The starting design was an 84-residue helical minibinder that lay with its second helix against the target, a Rieske domain-containing protein (possibly a single domain of it). All structures and changes in binding described here were computed, and none was measured in the laboratory.

Target sequence: MFIALERLINLDEGYRRSFQVAGRSLLLLVVEGQPVLLENRCPHQGASLHDASLQGRVLRCARHGVEFDLRSGQALNAQCTGLSLLHTAYDGDRIGVDL

Starting binder sequence: GLLAFLLRLSKGMTKEEVVEAIREFLFPVRMTALKTAKFIVDKARELGADEEKLEEIDEEVGEVRDEILETVDEIERRIEEAAQ

Folding the sequences together gives this model.
């Protein structure tokens, strides 16, 4: 089932917005010209990633400073599971997710 | 099919890696279609088109934009099918 999140025309570099979708909190980013969609929960201890800092493709959780590579989802400076990355889906002028 | 064959020729990448690379390429194509359509309408407004003419232009340009987006969606579906 396709769930629309945002109009494509609104996706500028540096875009960041969270969405509540089917009981999940999702975070949509635009980084280096590409959309990145992930669960808005740090795998380390569950903190929201909405306020995480971003340098290049590295997302740093604000709670304990765990850093993640946005391409692979892997943690770079801790032994924890990676980010839960989701594939973007498209319908006309909308970006979203299939759940 | 032909797409599945082409996916297998790519430099030892997994099927999933090839699909993701193609999706990354297609996203700017979607954005270009949207931005070009918007630019045309914005330019017509700048040049003094009235509201009725702007609606007409928006509809016509929007049809072309939507055809492009549908084609990109179809390419993406076929590549995902070929990778299964």

At one end of the interface, binder Arg23 hydrogen-bonded to target Thr88, and binder Glu24 engaged target Gln34 and Arg71. In the middle, binder Phe27 sat against target Leu11, Pro35 and Tyr90, with binder Arg30 also on Tyr90. Farther along, binder Met31 and Leu34 covered target Leu8, and binder Lys38 reached target Ile9.

## Design 1: E24N and L34Y

Binder Glu24 had a salt bridge to target Arg71 and met target Gln34 through packing and a backbone hydrogen bond, while binder Leu34 rested on target Leu8. Together, E24N and L34Y were predicted to destabilize the complex severely. No reliable binding pose emerged. The lost charge, the bulkier ring or both may have been responsible.

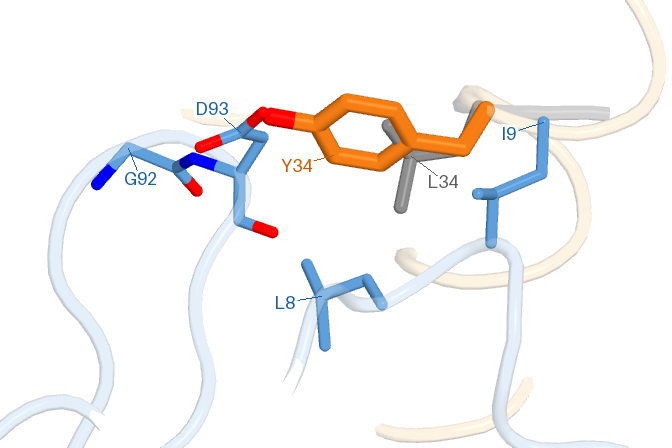
L34Y is shown with target Leu8, Ile9, Gly92 and Asp93 (old side chain gray, new one orange, target residues blue). These views use one predicted model apiece and draw its polar contacts as dashes; the text goes by what most predictions agree on, which may be fewer bonds.

## Design 2: A21I and F25Y

A21I and F25Y altered two helix 2 residues that had no consistent contact with the target. The pair was predicted to be neutral and was not kept. Neither larger side chain engaged the target, which probably explains the indifference.

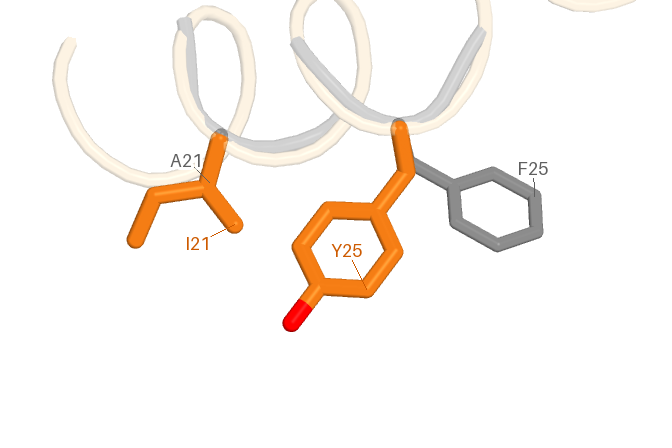
A21I and F25Y are shown, with no target residue near enough to draw.

## Design 3: E24L and R30F

E24L replaced the glutamate facing target Gln34 and Arg71, and R30F the arginine on target Tyr90. The design ranked far worse than the running best and could not be placed with confidence. Hydrophobic side chains may suit these charged positions poorly, although the two effects could not be separated.

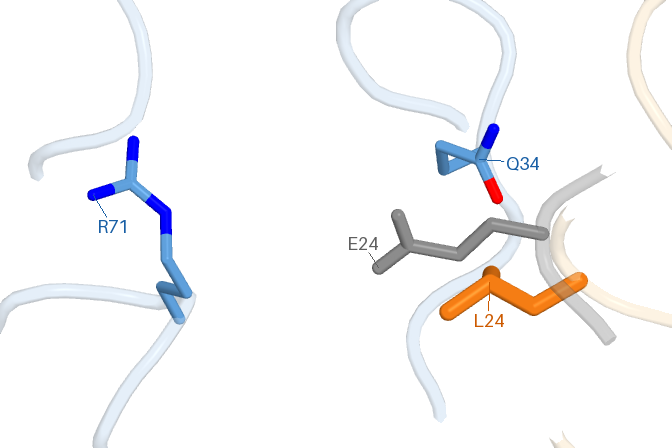
E24L is shown with target Gln34 and Arg71.

## Design 4: T32F

Binder Thr32, although on helix 2, made no lasting target contact. T32F left the ranking essentially unchanged and was set aside. The ring found no partner on the target either, suggesting that hydrophobic bulk adds little without a surface to cover.

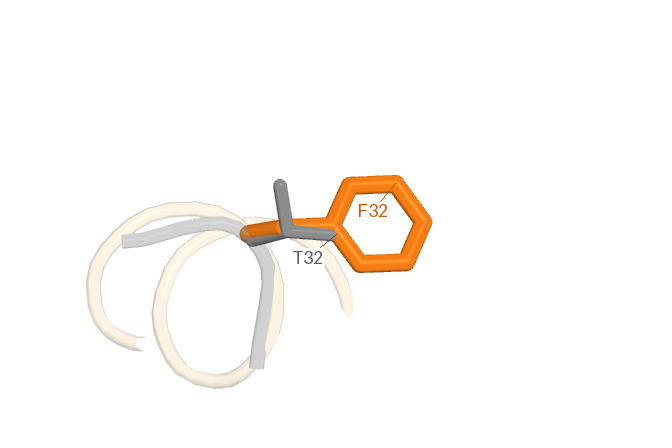
T32F is shown, with no target residue in range.

## Design 5: R23Y and F27M

R23Y changed the residue hydrogen-bonded to target Thr88, and F27M the ring lying against target Leu11, Pro35 and Tyr90. The combination was predicted to impair binding greatly, and its pose was uncertain. Flexible methionine may fill that hydrophobic patch less well than a flat ring, but losing the arginine could also have mattered.

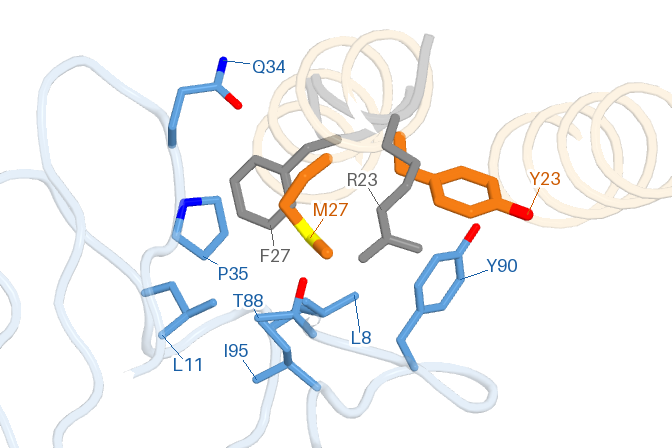
F27M and R23Y are shown with target Leu8, Leu11, Gln34, Pro35, Thr88, Tyr90 and Ile95.

## Design 6: M31V and L69F

Binder Met31 lay on target Leu8, and Leu69, on binder helix 3, only grazed target Gly92 and Asp93. M31V with L69F was predicted to be deleterious. Phe69 settled against both loop residues, but Val31 scarcely reached target Leu8, and binder Arg23 lost a hydrogen bond to target Thr88. These losses plausibly outweighed the new packing.

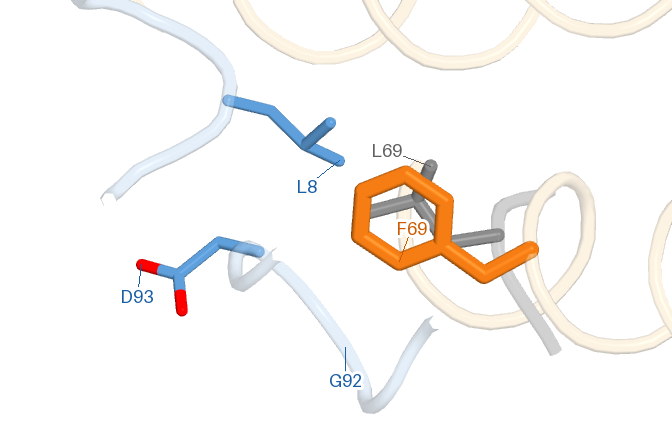
L69F is shown with target Leu8, Gly92 and Asp93.

## Design 7: L34V

L34V shortened a side chain that rested on target Leu8. The mutation was predicted to improve binding, and this design became the running best. Val34 contacted both target Leu8 and Ile9, and binder Leu69 now packed against target Gly92, although binder Arg23 gave up a hydrogen bond to target Thr88. The compact valine may have let the helices seat more closely.

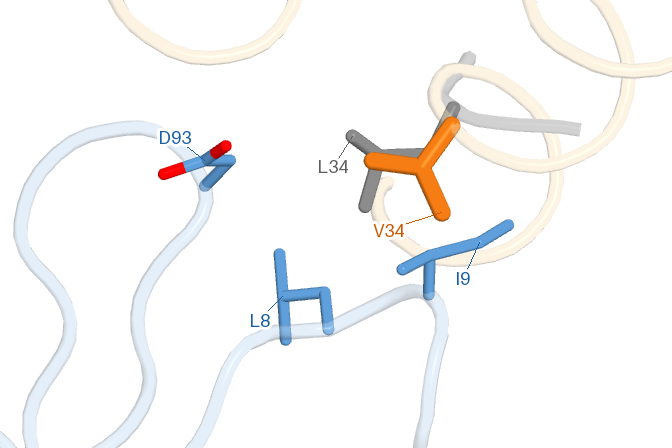
L34V is shown with target Leu8, Ile9 and Asp93.

## Design 8: R30M

With Val34 carried forward, R30M replaced the arginine lying against target Tyr90. This single mutation was predicted to be strongly deleterious. Met30 kept that contact and added target Leu8, so the contacts did not explain the drop. Arginine's flat, charged guanidinium group, which can interact favorably with aromatic rings, may have supplied something methionine could not.

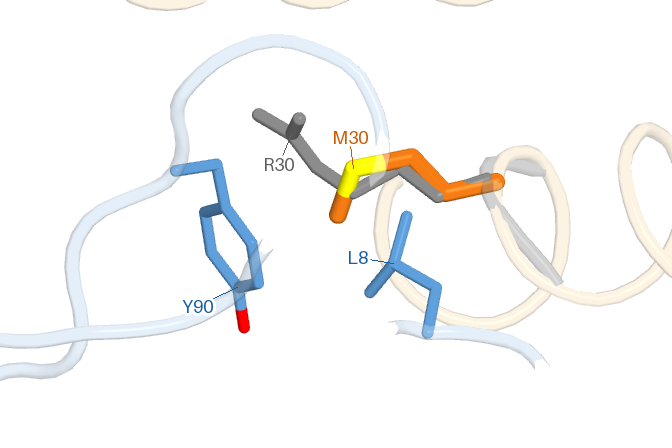
R30M is shown with target Leu8 and Tyr90.

## Design 9: R30A and E76M

Binder Arg30 leaned on target Tyr90, which binder Glu76 only brushed from helix 3. With R30A and E76M, the design ranked far below the running best. Ala30 left Tyr90 and made only slight contact with target Leu8, while Met76 packed against the tyrosine. Covering that ring from another helix apparently could not replace the arginine.

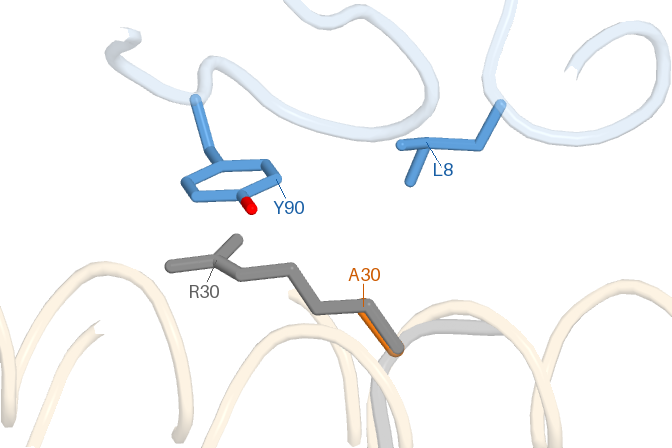
R30A is shown with target Leu8 and Tyr90.

## Design 10: I79V

I79V trimmed a helix 3 residue that had no persistent target contact. It was predicted to be neutral and was not adopted. Val79 likewise stayed out of the interface, so the missing carbon presumably mattered little.

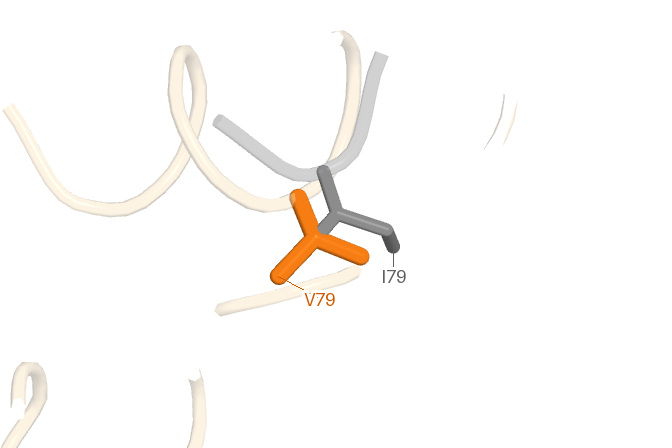
I79V is shown, with no target residue close enough to include.

## Design 11: R30V and D73E

R30V removed the arginine on target Tyr90, and D73E lengthened a helix 3 residue that skimmed target Tyr90, Asp91 and Gly92. The pair was predicted to destabilize the complex greatly. Val30 contacted target Leu8 and Tyr90. Glu73 packed against target Tyr90 and Asp91 and hydrogen-bonded to the Gly92 backbone, but brought its negative charge close to that of Asp91. Binder Val72 gained packing with target Tyr90, while binder Leu69 lost it with target Gly92. Charge repulsion, the missing arginine or both may have overridden the added contacts.

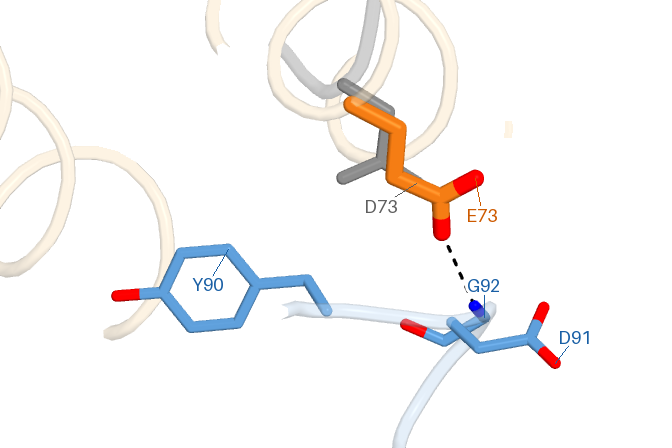
D73E is shown with target Tyr90, Asp91 and Gly92.

## Design 12: S10D

S10D placed a negative charge at a binder loop position with no regular target contact. The design ranked about level with the running best, which was retained. Asp10 also went unpaired with the target, probably lying too far away to matter.

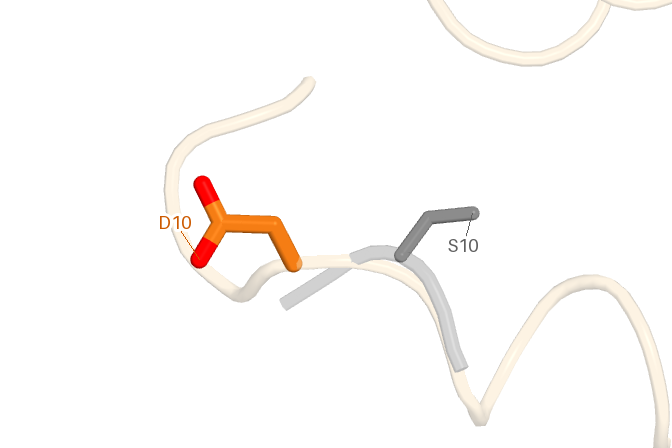
S10D is shown, with no target residue nearby.

## Design 13: R30K and L69N

Binder Arg30 lay against target Tyr90, and binder Leu69 against target Gly92 and Asp93. R30K with L69N was predicted to impair binding severely. Lys30 still met Tyr90, but Asn69 only grazed target Leu8 and Gly92, and binder Phe27 lost its packing with target Gly33. Positive charge alone may not reproduce arginine, or the smaller, polar asparagine may have loosened helix 3 from the target.

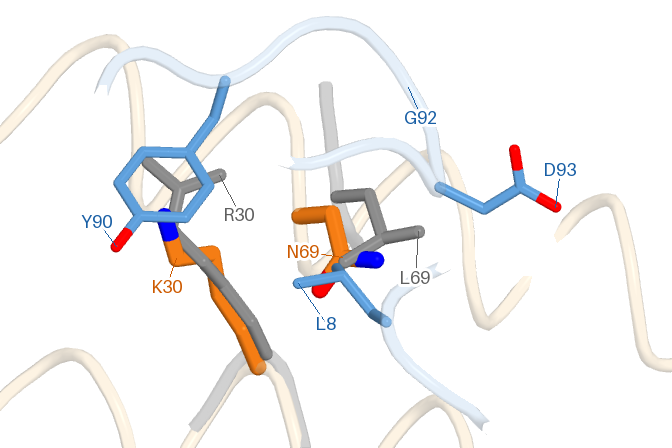
L69N and R30K are shown with target Leu8, Tyr90, Gly92 and Asp93.

## Design 14: E24S and V34R

E24S shortened the partner of target Gln34 and Arg71, and V34R replaced the valine on target Leu8 and Ile9. The design ranked far worse, and no trustworthy pose was obtained. A long, charged side chain probably fits that hydrophobic spot badly, and serine cannot form a salt bridge, so either mutation could have contributed.

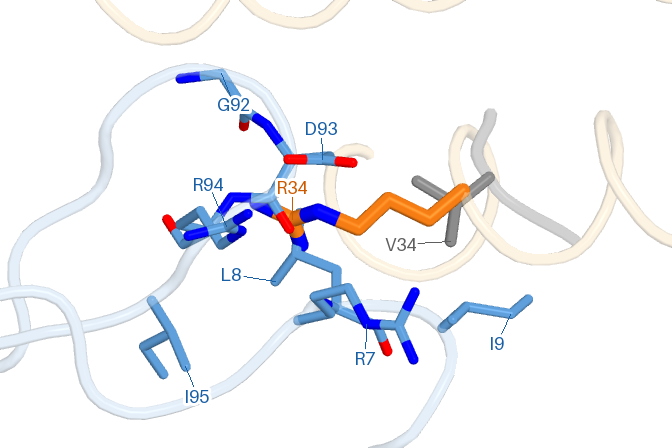
V34R, laid onto the earlier design's pose, is shown with target Arg7, Leu8, Ile9 and Gly92 through Ile95.

## Design 15: K11E and V41K

Neither binder Lys11, in a loop, nor binder Val41, on helix 2, held a steady contact with the target. K11E and V41K were together predicted to be neutral and were not carried forward. Both new residues remained outside the interface, where changes of charge seemed to be tolerated.

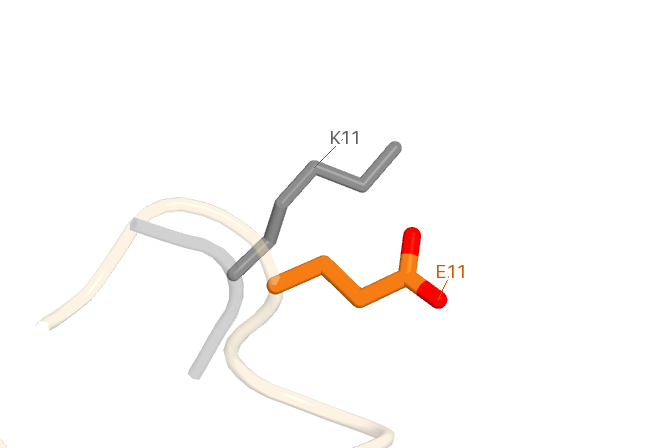
K11E is shown, with no target residue within drawing distance.

## Design 16: R30Y and K38Q

R30Y and K38Q replaced the residues resting on target Tyr90 and Ile9, respectively. The combination was predicted to be highly deleterious and gave no dependable pose. The result was consistent with a preference for arginine at position 30, though a cost from the lysine mutation could not be excluded.

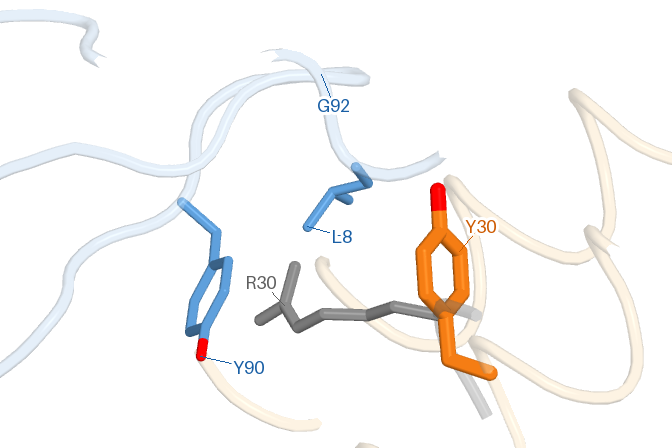
R30Y is shown with target Leu8, Tyr90 and Gly92.

## Design 17: P28D and D73K

Binder Pro28 lightly touched target Gln34, and binder Asp73 skimmed target Tyr90, Asp91 and Gly92. P28D with D73K was predicted to stabilize the complex, and both were kept in the new running best. Asp28 hydrogen-bonded to target Gln34, Lys73 formed a salt bridge with target Asp91, and binder Arg30 gained packing with target Leu8. Binder Phe27 lost its packing with target Gly33, and binder Lys35 its salt bridge to target Asp12. A positive charge likely suits the acidic loop, and removing a proline may have regularized helix 2, but neither mutation was tested alone.

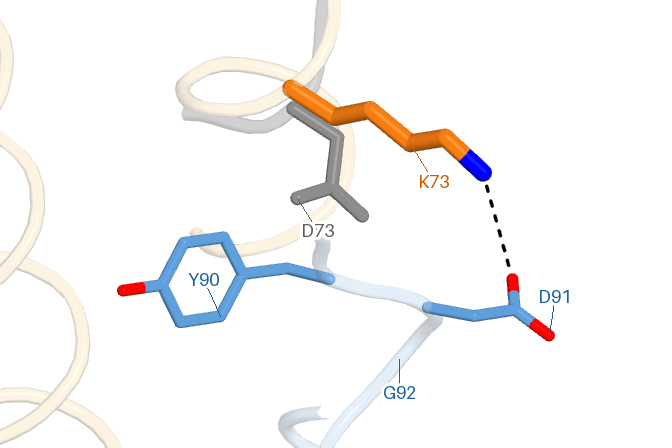
D73K is shown with target Tyr90, Asp91 and Gly92.

## Overall best design and target preferences

Design 17, carrying P28D, L34V and D73K, was the best overall. It ranked far better than the starting design, and its interface was predicted with confidence.

Final binder sequence: GLLAFLLRLSKGMTKEEVVEAIREFLFDVRMTAVKTAKFIVDKARELGADEEKLEEIDEEVGEVRDEILETVKEIERRIEEAAQ

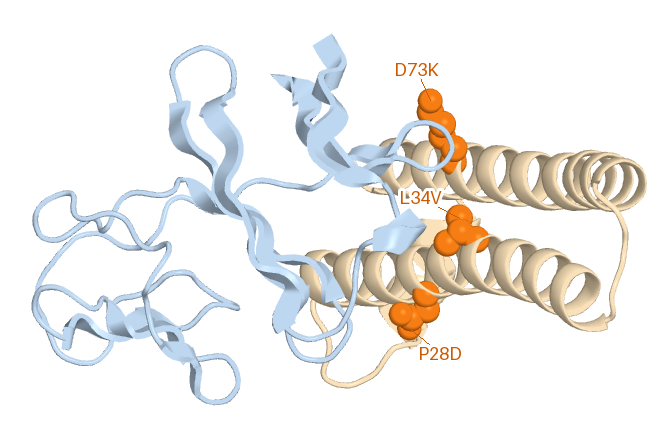
The whole final complex is shown with the target pale blue, the binder pale orange and the side chains that differ from the start as orange spheres.

The predictions favored a helix covering the target's hydrophobic patch of Leu8, Ile9, Leu11, Pro35 and Tyr90. The binder did this with an aromatic Phe27, a long Met31, a compact Val34 and the side chains of Arg30 and Lys38. Single mutations directly supported valine over leucine at position 34 and arginine over methionine at position 30; the other preferences were inferred from contacts and paired mutations. Around the patch, the favored binder placed Glu24 and Asp28 at target Gln34, a hydrophobic Leu69 at target Gly92 and Asp93, and a positive Lys73 opposite target Asp91.

The predictions disfavored every design that replaced binder Arg30 or Glu24. They also argued, through paired mutations only, against changing binder Arg23 and Phe27 together, shortening Met31, or placing a bulky residue at 34, a small polar one at 69 or a longer acidic one at 73. Mutations at positions without target contact made no appreciable predicted difference.